Side-chain replacements in an antibody against ribosome hibernation promoting factor

The target is bacterial ribosome hibernation promoting factor: MQINLSGHHVELTDAIRNIANEKFQKIASHYPHLDSVDVYLTVEKHEQKVEATTQYRGATLAVQSSKTDLYAAIGDSVRKLESALSHRKGITKANLHEKPILEQPEEAIEEEPEYKGA

The starting binder is an antibody Fv, with heavy and light variable domains: VH: QVQLQQSGPGLVKPSQTLSLTCGISGDSVSNSDSRWNWLRQSPSRGLEWLGRTYYRSRWNNDYAVSMKSRITINPDTSRNQFSLQLNSVTPEDTAVYYCARTKYSENNPKTYRFAVWGRGTLVTVSS VL: QSVLTQPPSASGTPGQRVTISCSGSSSNKGLIGFNWYQQVPGKPPKLLIYYDDERPSGVSDRFSGSKSGTSASLAISGLQSEDEADYYCEAIILLTDSYVFGGGTKLTVL

Here is the predicted structure of the unmutated complex.
């Protein structure tokens, strides 16, 4: 699984690359068919923001986290993306078992309410 | 096995430039998986990381914020070594100076550690 | 100023367990990868613990590390006279990929 990192108002240091890659690659163990995750980092004085997007089962999944600490924001965005992937997986399974179709165009899935991350 | 050999004068006058050299055996200064660091240690401030040089597509330098205005760290590939220059020294710069190697491994944050050190060089800035 | 705070000294008797704390401040947000070093006089620091709790080969299992939030702890069990040394914690500032050290703890074995 490829992790595409981009920074806004932040230089992507080796430490940022290693931590983000380590955290997001854990998703691949449960979702081996994901091709890539796009990760956007924004750093401001009081806000560390992480946005993550991926394509899964015909949908665009997008999540974001804003914390005062970039390490916490990275962890929280991974948790939210795993939740979105799990939700999309459950919808697809239900449609296969109950009713045909409901054709879903690619679309962003709203993020879940924030939960404390690691 | 990687070893580091430090050299340089132990006495420097105030306002002059402190210059030290660290020779490398068992690795190359241009190895893109290695980071070449300078640190110092004094009784008043303890251990301080000063900065590093490394090769990744080009030569890169990272310096501690407190040192940026005075410090230069340069590689020398022909001699397989790297140097520290610290300008405009004062007695507050008196310390034991160490070179040290850290490794970089993509997707592995466990590699950020100083496992290999030079023996240290006491530099006294006389007043 | 040190961005990691350690007690300036600690002591114990042979056979005891001693812990040394290392605390980050609010200005140390995003500290990762706590490492610990032992230093005897006249020698460079020696790596004891890296990435919070990992032990290099050749380091006794009497040494252990832990992390809680922005704080770390080094534990030395079965204290021995050769453990008398200075101990330093260290961490990485994520945003700048830079290293910060604690002020050090002098351990005395009584």
């Amino acid at each position: 699984m490829q992790i595409n990192l981009s920074g806004h108002h932040v230089e992507l240091t080796d430490a940022i690359r290693n931590i983000a890659n380590e955290k997001f690659q854990k998703i691949a163990s449960h979702y081996p068919h994901l091709d890539s995750v796009d990760v956007y980092l924004t750093v401001e004085k009081h806000e560390q923001k992480v946005e993550a997007t991926t394509q899964y089962r015909g949908a665009t999944l997008a999540v974001q986290s804003s914390k005062t600490d970039l390490y916490a924001a990275i962890g929280d965005s991974v948790r939210k993306l795993e939740s979105a992937l799990s939700h999309r997986k459950g919808i697809t399974k239900a449609n296969l078992h109950e009713k045909p179709i409901l054709e879903q165009p690619e679309e962003a899935i709203e993020e879940e309410p924030e939960y404390k991350g690691a | 096995q990687v070893q580091l050999q430090q050299s340089g004068p132990g006495l420097v006058k105030p306002s002059q430039t402190l210059s030290l050299t660290c020779g490398i055996s068992g690795d190359s200064v241009s190895n893109s998986d290695s980071r070449w660091n300078w640190l110092r240690q004094s009784p008043s401030r303890g251990l301080e990381w000063l900065g590093r040089t490394y090769y990744r597509s080009r030569w890169n330098n990272d310096y501690a914020v407190s040192m940026k205005s005075r410090i230069t760290i340069n590689p020398d590939t022909s001699r397989n070594q790297f140097s520290l220059q610290l300008n405009s020294v004062t007695p507050e710069d008196t310390a034991v100076y160490y070179c040290a190697r850290t490794k970089y491994s993509e997707n592995n944050p466990k590699t950020y550690r100083f496992a290999v050190w030079g023996r240290g060089t006491l530099v006294t800035v006389s007043s | 100023q040190s961005v990691l705070t350690q007690p300036p000294s600690a002591s114990g008797t042979p056979g005891q367990r001693v812990t040394i704390s290392c605390s980050g401040s609010s200005s140390n947000k995003g500290l990762i990868g706590f490492n610990w070093y032992q230093q005897v006089p006249g020698k460079p620091p020696k790596l004891l613990i890296y990435y919070d709790d990992e032990r290099p080969s050749g380091v006794s299992d009497r040494f252990s590390g832990s992390k809680s939030g922005t704080s770390a702890s080094l534990a030395i069990s079965g204290l021995q006279s050769e453990d008398e040394a200075d101990y330093y914690c260290e961490a990485i500032i994520l945003l700048t990929d830079s290293y910060v050290f604690g002020g050090g703890t002098k351990l005395t074995v009584l």

The site centers on a target helix carrying Asp14, Ala15, Ile16, Asn18, Ile19, Asn21 and Glu22, with Thr13 just before it and Val43, Asp69, Leu70 and Tyr71 nearby. Binder residues are labeled heavy or light and numbered sequentially along each chain. All structures and binding effects here are model predictions, and experiments might show something different.

At the start, heavy Arg35 and Arg56 form salt bridges with target Asp14, while heavy CDR-H3 lies along the helix. Light Ile32, Leu94 and Leu95 cover a hydrophobic patch that includes target Ile19, Val43, Leu70 and Tyr71. Each round alters the incumbent, the best design so far, and is compared with it.

Round 1 places Asp97Arg in light CDR-L3, giving what is likely a far poorer binder than the incumbent. The aspartate rests against target Thr13 and Ala15 and hydrogen-bonds to the backbone of Asp14 and Ala15. It also sits near the like charge of Asp14, so a positive residue might seem a natural fit, yet the arginine variant has no reliable docked position. The first turn of a helix exposes backbone NH groups, and a short carboxylate probably caps them in a way arginine cannot. We keep the starting design.

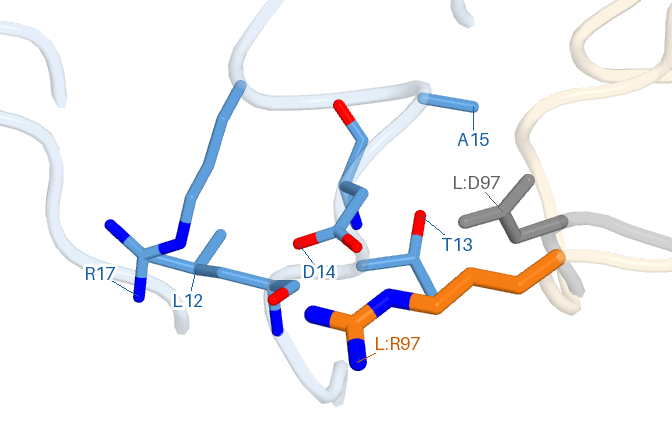
Light Asp97Arg, laid onto the earlier design's pose near target Thr13, Asp14 and Ala15, with the old side chain gray, the new one orange and target residues blue. Each close-up shows one of several predicted models, with close polar atoms joined by dashes; the description keeps to bonds found in a majority of the models.

Round 2 tries light Asp97Tyr, and by the model's reckoning this variant is a much weaker binder than the incumbent. Again the antibody cannot be placed with confidence. Tyrosine is neutral, so positive charge alone cannot explain both results. Loss of the compact backbone acceptor, perhaps compounded by bulk, fits both, and Asp97 stays.

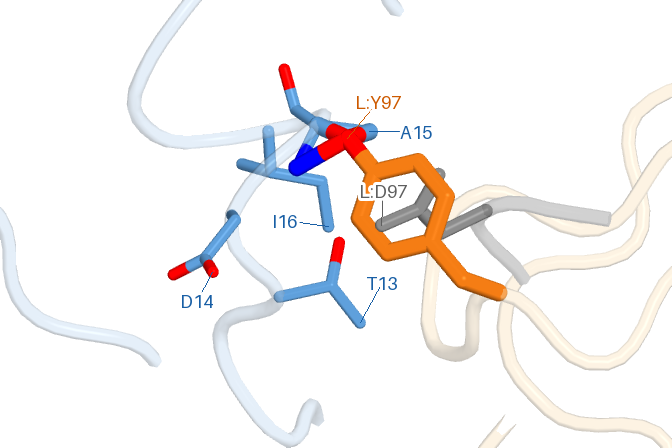
Light Asp97Tyr beside target Thr13, Asp14, Ala15 and Ile16.

In round 3, heavy Asn107Ser renders the binder neither more nor less potent in the prediction. This CDR-H3 asparagine makes a backbone hydrogen bond with target Asn18, and both touches and hydrogen-bonds to Asn21. Serine keeps no lasting contact, and heavy Pro109 also lets go of target Ile19. These contacts seem to be worth little on balance, perhaps because water serves exposed polar groups about as well. The incumbent stands.

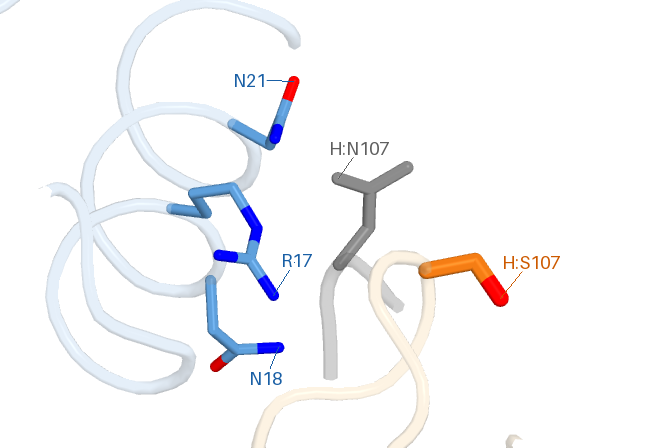
Heavy Asn107Ser near target Arg17, Asn18 and Asn21.

Round 4 builds heavy Pro109Val from the incumbent, and toward the target it is predicted to be neither stronger nor weaker. Proline, also in CDR-H3, leans on target Ile19 and Glu22, whereas valine leans on Asn18 and Ile19. One small nonpolar side chain apparently does as well as another here, and the proline remains.

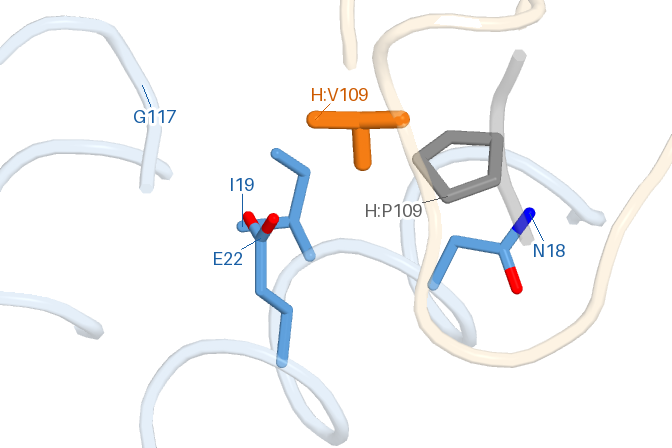
Heavy Pro109Val with target Asn18, Ile19 and Glu22.

Round 5 combines light Leu95Trp and Asp97His, after which predicted binding is far weaker. Leucine had been nestled against target Val43 and Leu70, and aspartate against the start of the helix. The variant has no trustworthy pose. Losing Asp97 could account for this, as in the earlier rounds, so we cannot judge tryptophan separately. Neither replacement is kept.

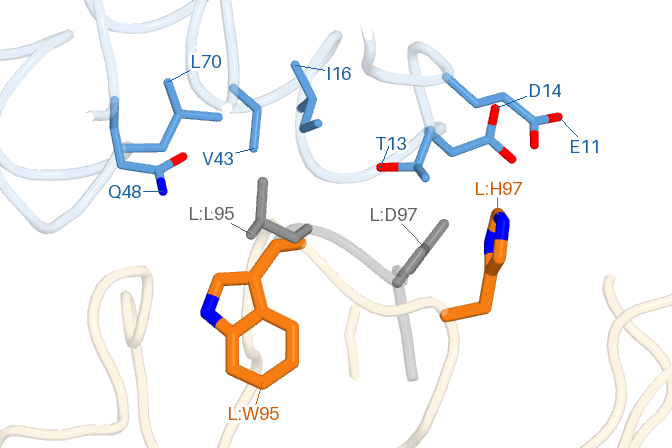
Light Leu95Trp and Asp97His, laid onto the earlier design's pose near target Thr13, Asp14, Val43 and Leu70.

Round 6 introduces heavy Tyr112His, which taken on its own appears binding-neutral in the model. The CDR-H3 tyrosine covers target Asp14, Ala15 and Asn18, with hydrogen bonds to Asn18 and the Asp14 backbone. Histidine still lies against Asp14 and Ala15 and bonds to Asn18, but the backbone bond goes, as do the hydrogen bonds of heavy Asn107. A smaller ring seems to supply enough of the packing. The incumbent is unchanged.

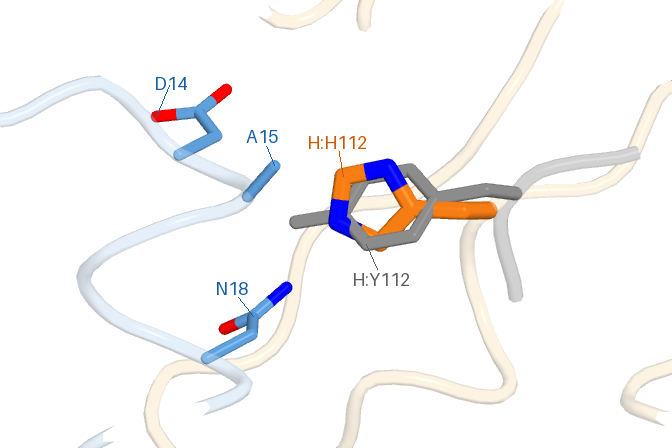
Heavy Tyr112His against target Asp14, Ala15 and Asn18.

Round 7 places Asn107Gly in the heavy chain, giving what is likely a better binder than the incumbent. Glycine gives up the contacts with target Asn21 but retains the backbone hydrogen bond to Asn18, which serine did not. Fewer contacts do not explain a gain. Possibly glycine lets the loop adopt a backbone shape that is less comfortable for either asparagine or serine. This variant becomes the incumbent.

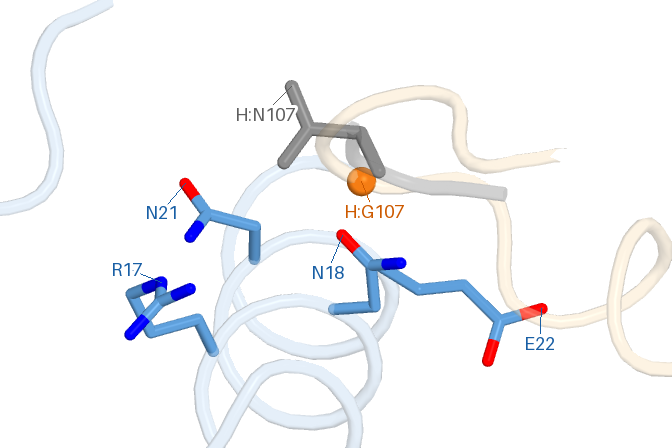
Heavy Asn107Gly near target Asn18, Asn21 and Glu22.

Round 8 tries light Leu95Gly, and by the model's reckoning the variant binds about as well as the incumbent. The packing of leucine on target Val43 and Leu70 gives way to a faint brush with Thr13 and Ile16. Light Leu94 loses Leu70 and heavy Ser105 loses its backbone bond to Asn18. Meanwhile light Asp97 gains a hydrogen bond to Thr13 and eases away from the charge of Asp14. These changes may offset one another, or the leucine may simply contribute little. It is retained.

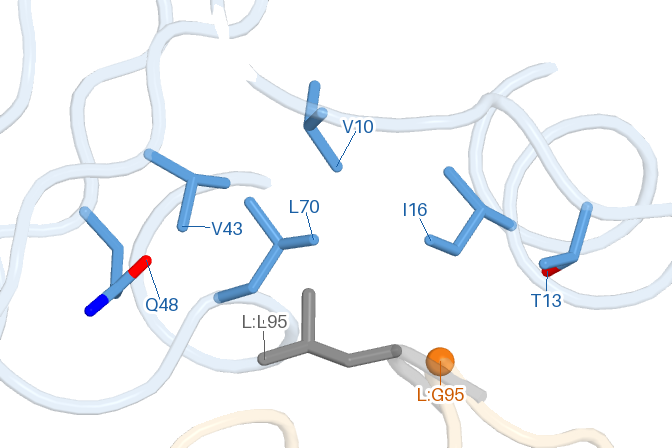
Light Leu95Gly among target Thr13, Ile16, Val43 and Leu70.

In round 9, heavy Thr111Asn and Tyr112Phe together render the binder more potent in the prediction. Threonine has no persistent target contact, and asparagine only grazes Asn18. Phenylalanine lacks the hydroxyl and hydrogen bonds of tyrosine, but its ring lies across target Asp14, Ala15 and Asn18. Heavy Ser105, Gly107 and Pro109 lose contacts with Asn18, while light Ile32 gains packing on Ala15, Asp97 gains packing on Asp14, and Leu94 gains a backbone bond to Thr13. The light chain may be seating better on the helix, though neither replacement can be credited alone. Both pass into the new incumbent.

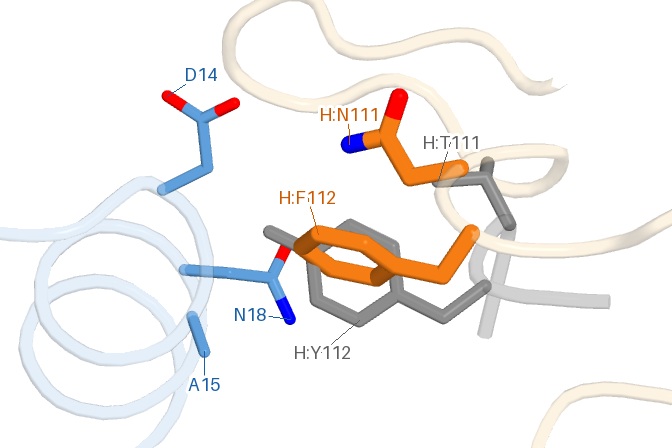
Heavy Thr111Asn and Tyr112Phe beside target Asp14, Ala15 and Asn18.

Round 10 builds light Ile32Ala from that incumbent, and toward the target it is predicted to be the stronger binder. The CDR-L1 isoleucine touches target Ala15, Ile19 and Tyr71, and alanine still reaches Ile19 and Tyr71. Light Lys29 now hydrogen-bonds to the backbone of target Glu44 and rests on Lys45. Heavy Asn111 forms a hydrogen bond with Asn18, and heavy Arg56 is no longer close to the like charge of target Arg17. We can infer that trimming a branched side chain lets the surrounding loops settle more favorably. Alanine is carried forward.

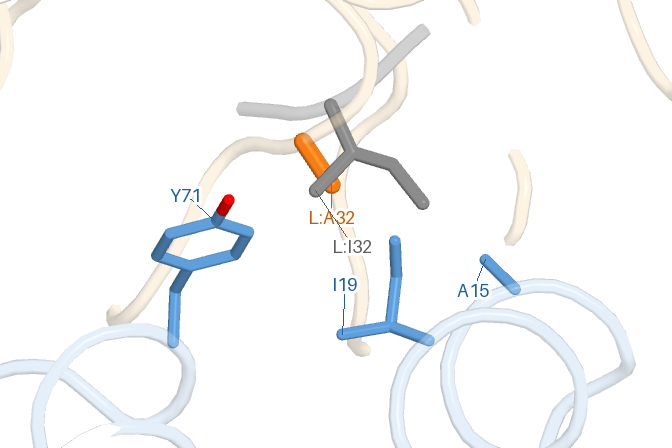
Light Ile32Ala facing target Ala15, Ile19 and Tyr71.

Round 11 makes the replacement heavy Asn111His, after which predicted binding is about the same. The hydrogen bond to target Asn18 disappears, and histidine finds no stable partner. However, heavy Gly107 regains its backbone bond to Asn18, and heavy Pro109 settles on Asn18 and Ile19. The loop seems to have interchangeable ways of holding this part of the helix. Asn111 stays.

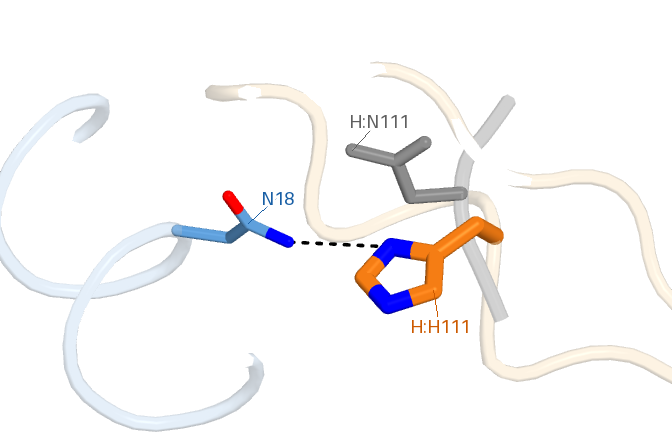
Heavy Asn111His near target Asn18.

Round 12 puts light Asp97Arg into the current incumbent, where taken on its own it appears to disfavor binding strongly in the model. The aspartate here touches target Thr13 and Asp14 and still bonds to the backbone of Asp14 and Ala15. With arginine, no dependable complex emerges. The gains made elsewhere apparently cannot substitute for this anchor, so we keep it.

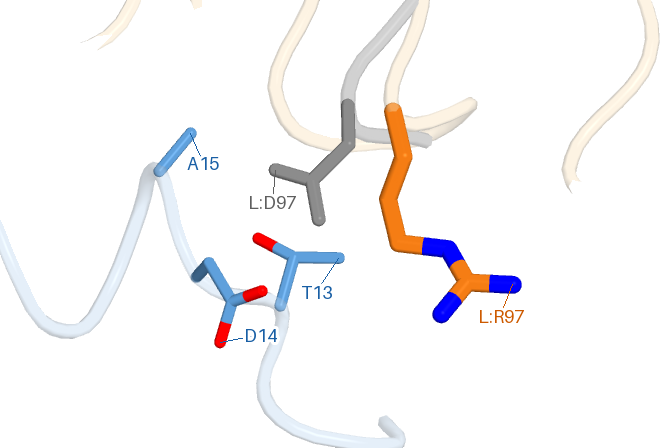
Light Asp97Arg, laid onto the earlier design's pose beside target Thr13, Asp14 and Ala15.

Round 13 places Leu95Ile in the light chain, giving a binder likely on par with the incumbent. Both isomers lie against target Val43. Heavy Arg35 gains packing on Asp14, and heavy Gly107 and Pro109 pick up Asn18. In exchange, heavy Asn111 loses its bond to Asn18, and heavy Phe112 and light Asp97 each loosen their hold on Asp14. Together with the glycine result, this suggests a tolerant position. The incumbent stands.

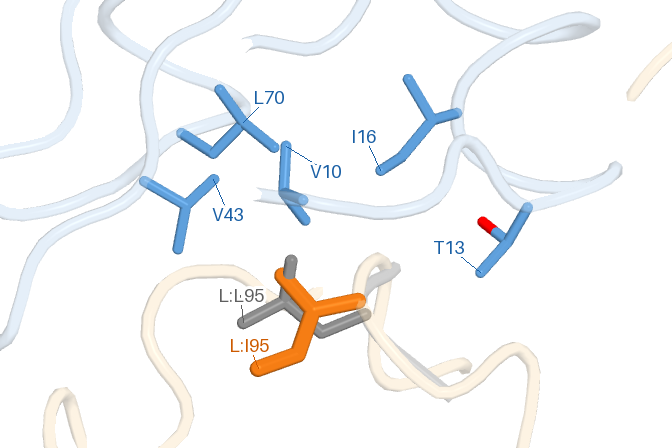
Light Leu95Ile near target Ile16, Val43 and Leu70.

Round 14 pairs heavy Phe112Leu with light Leu31Pro, and by the model's reckoning the variant is a far weaker binder than the incumbent. Where phenylalanine spans target Asp14, Ala15 and Asn18, leucine reaches only Ala15. Light Leu31, in CDR-L1, just skims target Asp69 and Tyr71, and proline makes no sustained contact. The antibody shifts on the target, and light Lys29 loses Glu44 and Lys45, while heavy Asn111 loses Asn18. New contacts from heavy Tyr104 and Gly107 to Asn18, and from heavy Glu106 to Asn21, do not make up the difference. The missing ring, a proline-distorted loop, or both could be responsible. Neither replacement is kept.

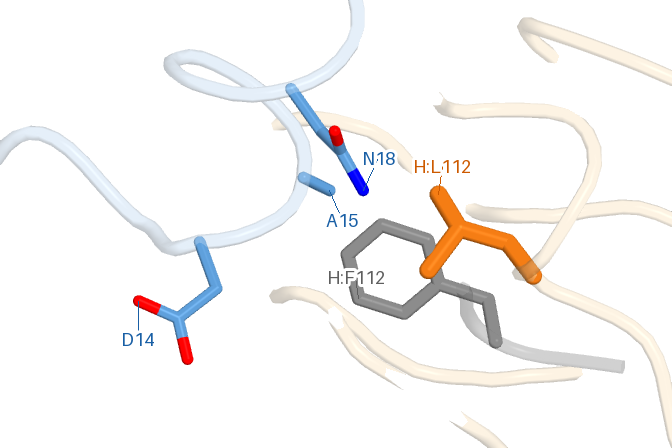
Heavy Phe112Leu against target Asp14, Ala15 and Asn18.

The best design overall is the incumbent from round 10, carrying heavy Asn107Gly, Thr111Asn and Tyr112Phe with light Ile32Ala. It is predicted to bind far better than the starting antibody, and its interface is modelled with confidence.

Its sequence is: VH: QVQLQQSGPGLVKPSQTLSLTCGISGDSVSNSDSRWNWLRQSPSRGLEWLGRTYYRSRWNNDYAVSMKSRITINPDTSRNQFSLQLNSVTPEDTAVYYCARTKYSEGNPKNFRFAVWGRGTLVTVSS VL: QSVLTQPPSASGTPGQRVTISCSGSSSNKGLAGFNWYQQVPGKPPKLLIYYDDERPSGVSDRFSGSKSGTSASLAISGLQSEDEADYYCEAIILLTDSYVFGGGTKLTVL

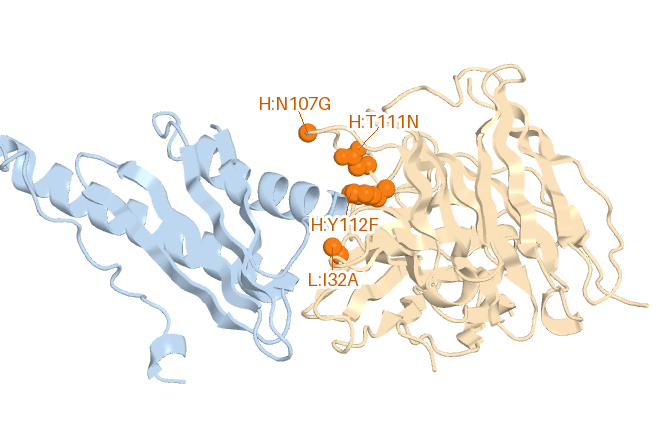
The whole final complex, with the target pale blue, the binder pale orange and side chains that differ from the start as orange spheres.

What does this target want from a binder? Most clearly, the predictions favor aspartate at light 97, accepting hydrogen bonds from the backbone of target Asp14 and Ala15 despite the nearby negative charge. That charge is met by heavy Arg35 and Arg56, while light Leu94 covers target Ala15, Ile16, Leu70 and Tyr71. These three binder residues feature in both the starting and final interfaces, although their importance is untested by replacement.

Around this core, the predictions favor a small side chain at light 32 against target Ile19 and Tyr71, with light Lys29 reaching toward Glu44 and Lys45. They favor glycine at heavy 107 and are compatible with several aromatic rings at heavy 112, with phenylalanine doing best in company with heavy Asn111. Light 95 and heavy 109 and 111 each accept at least one alternative, and individual hydrogen bonds to target Asn18 and Asn21 look expendable. What the predictions warn against is pairing leucine at heavy 112 with proline at light 31 and, above all, trading light Asp97 for a bulky or positive side chain.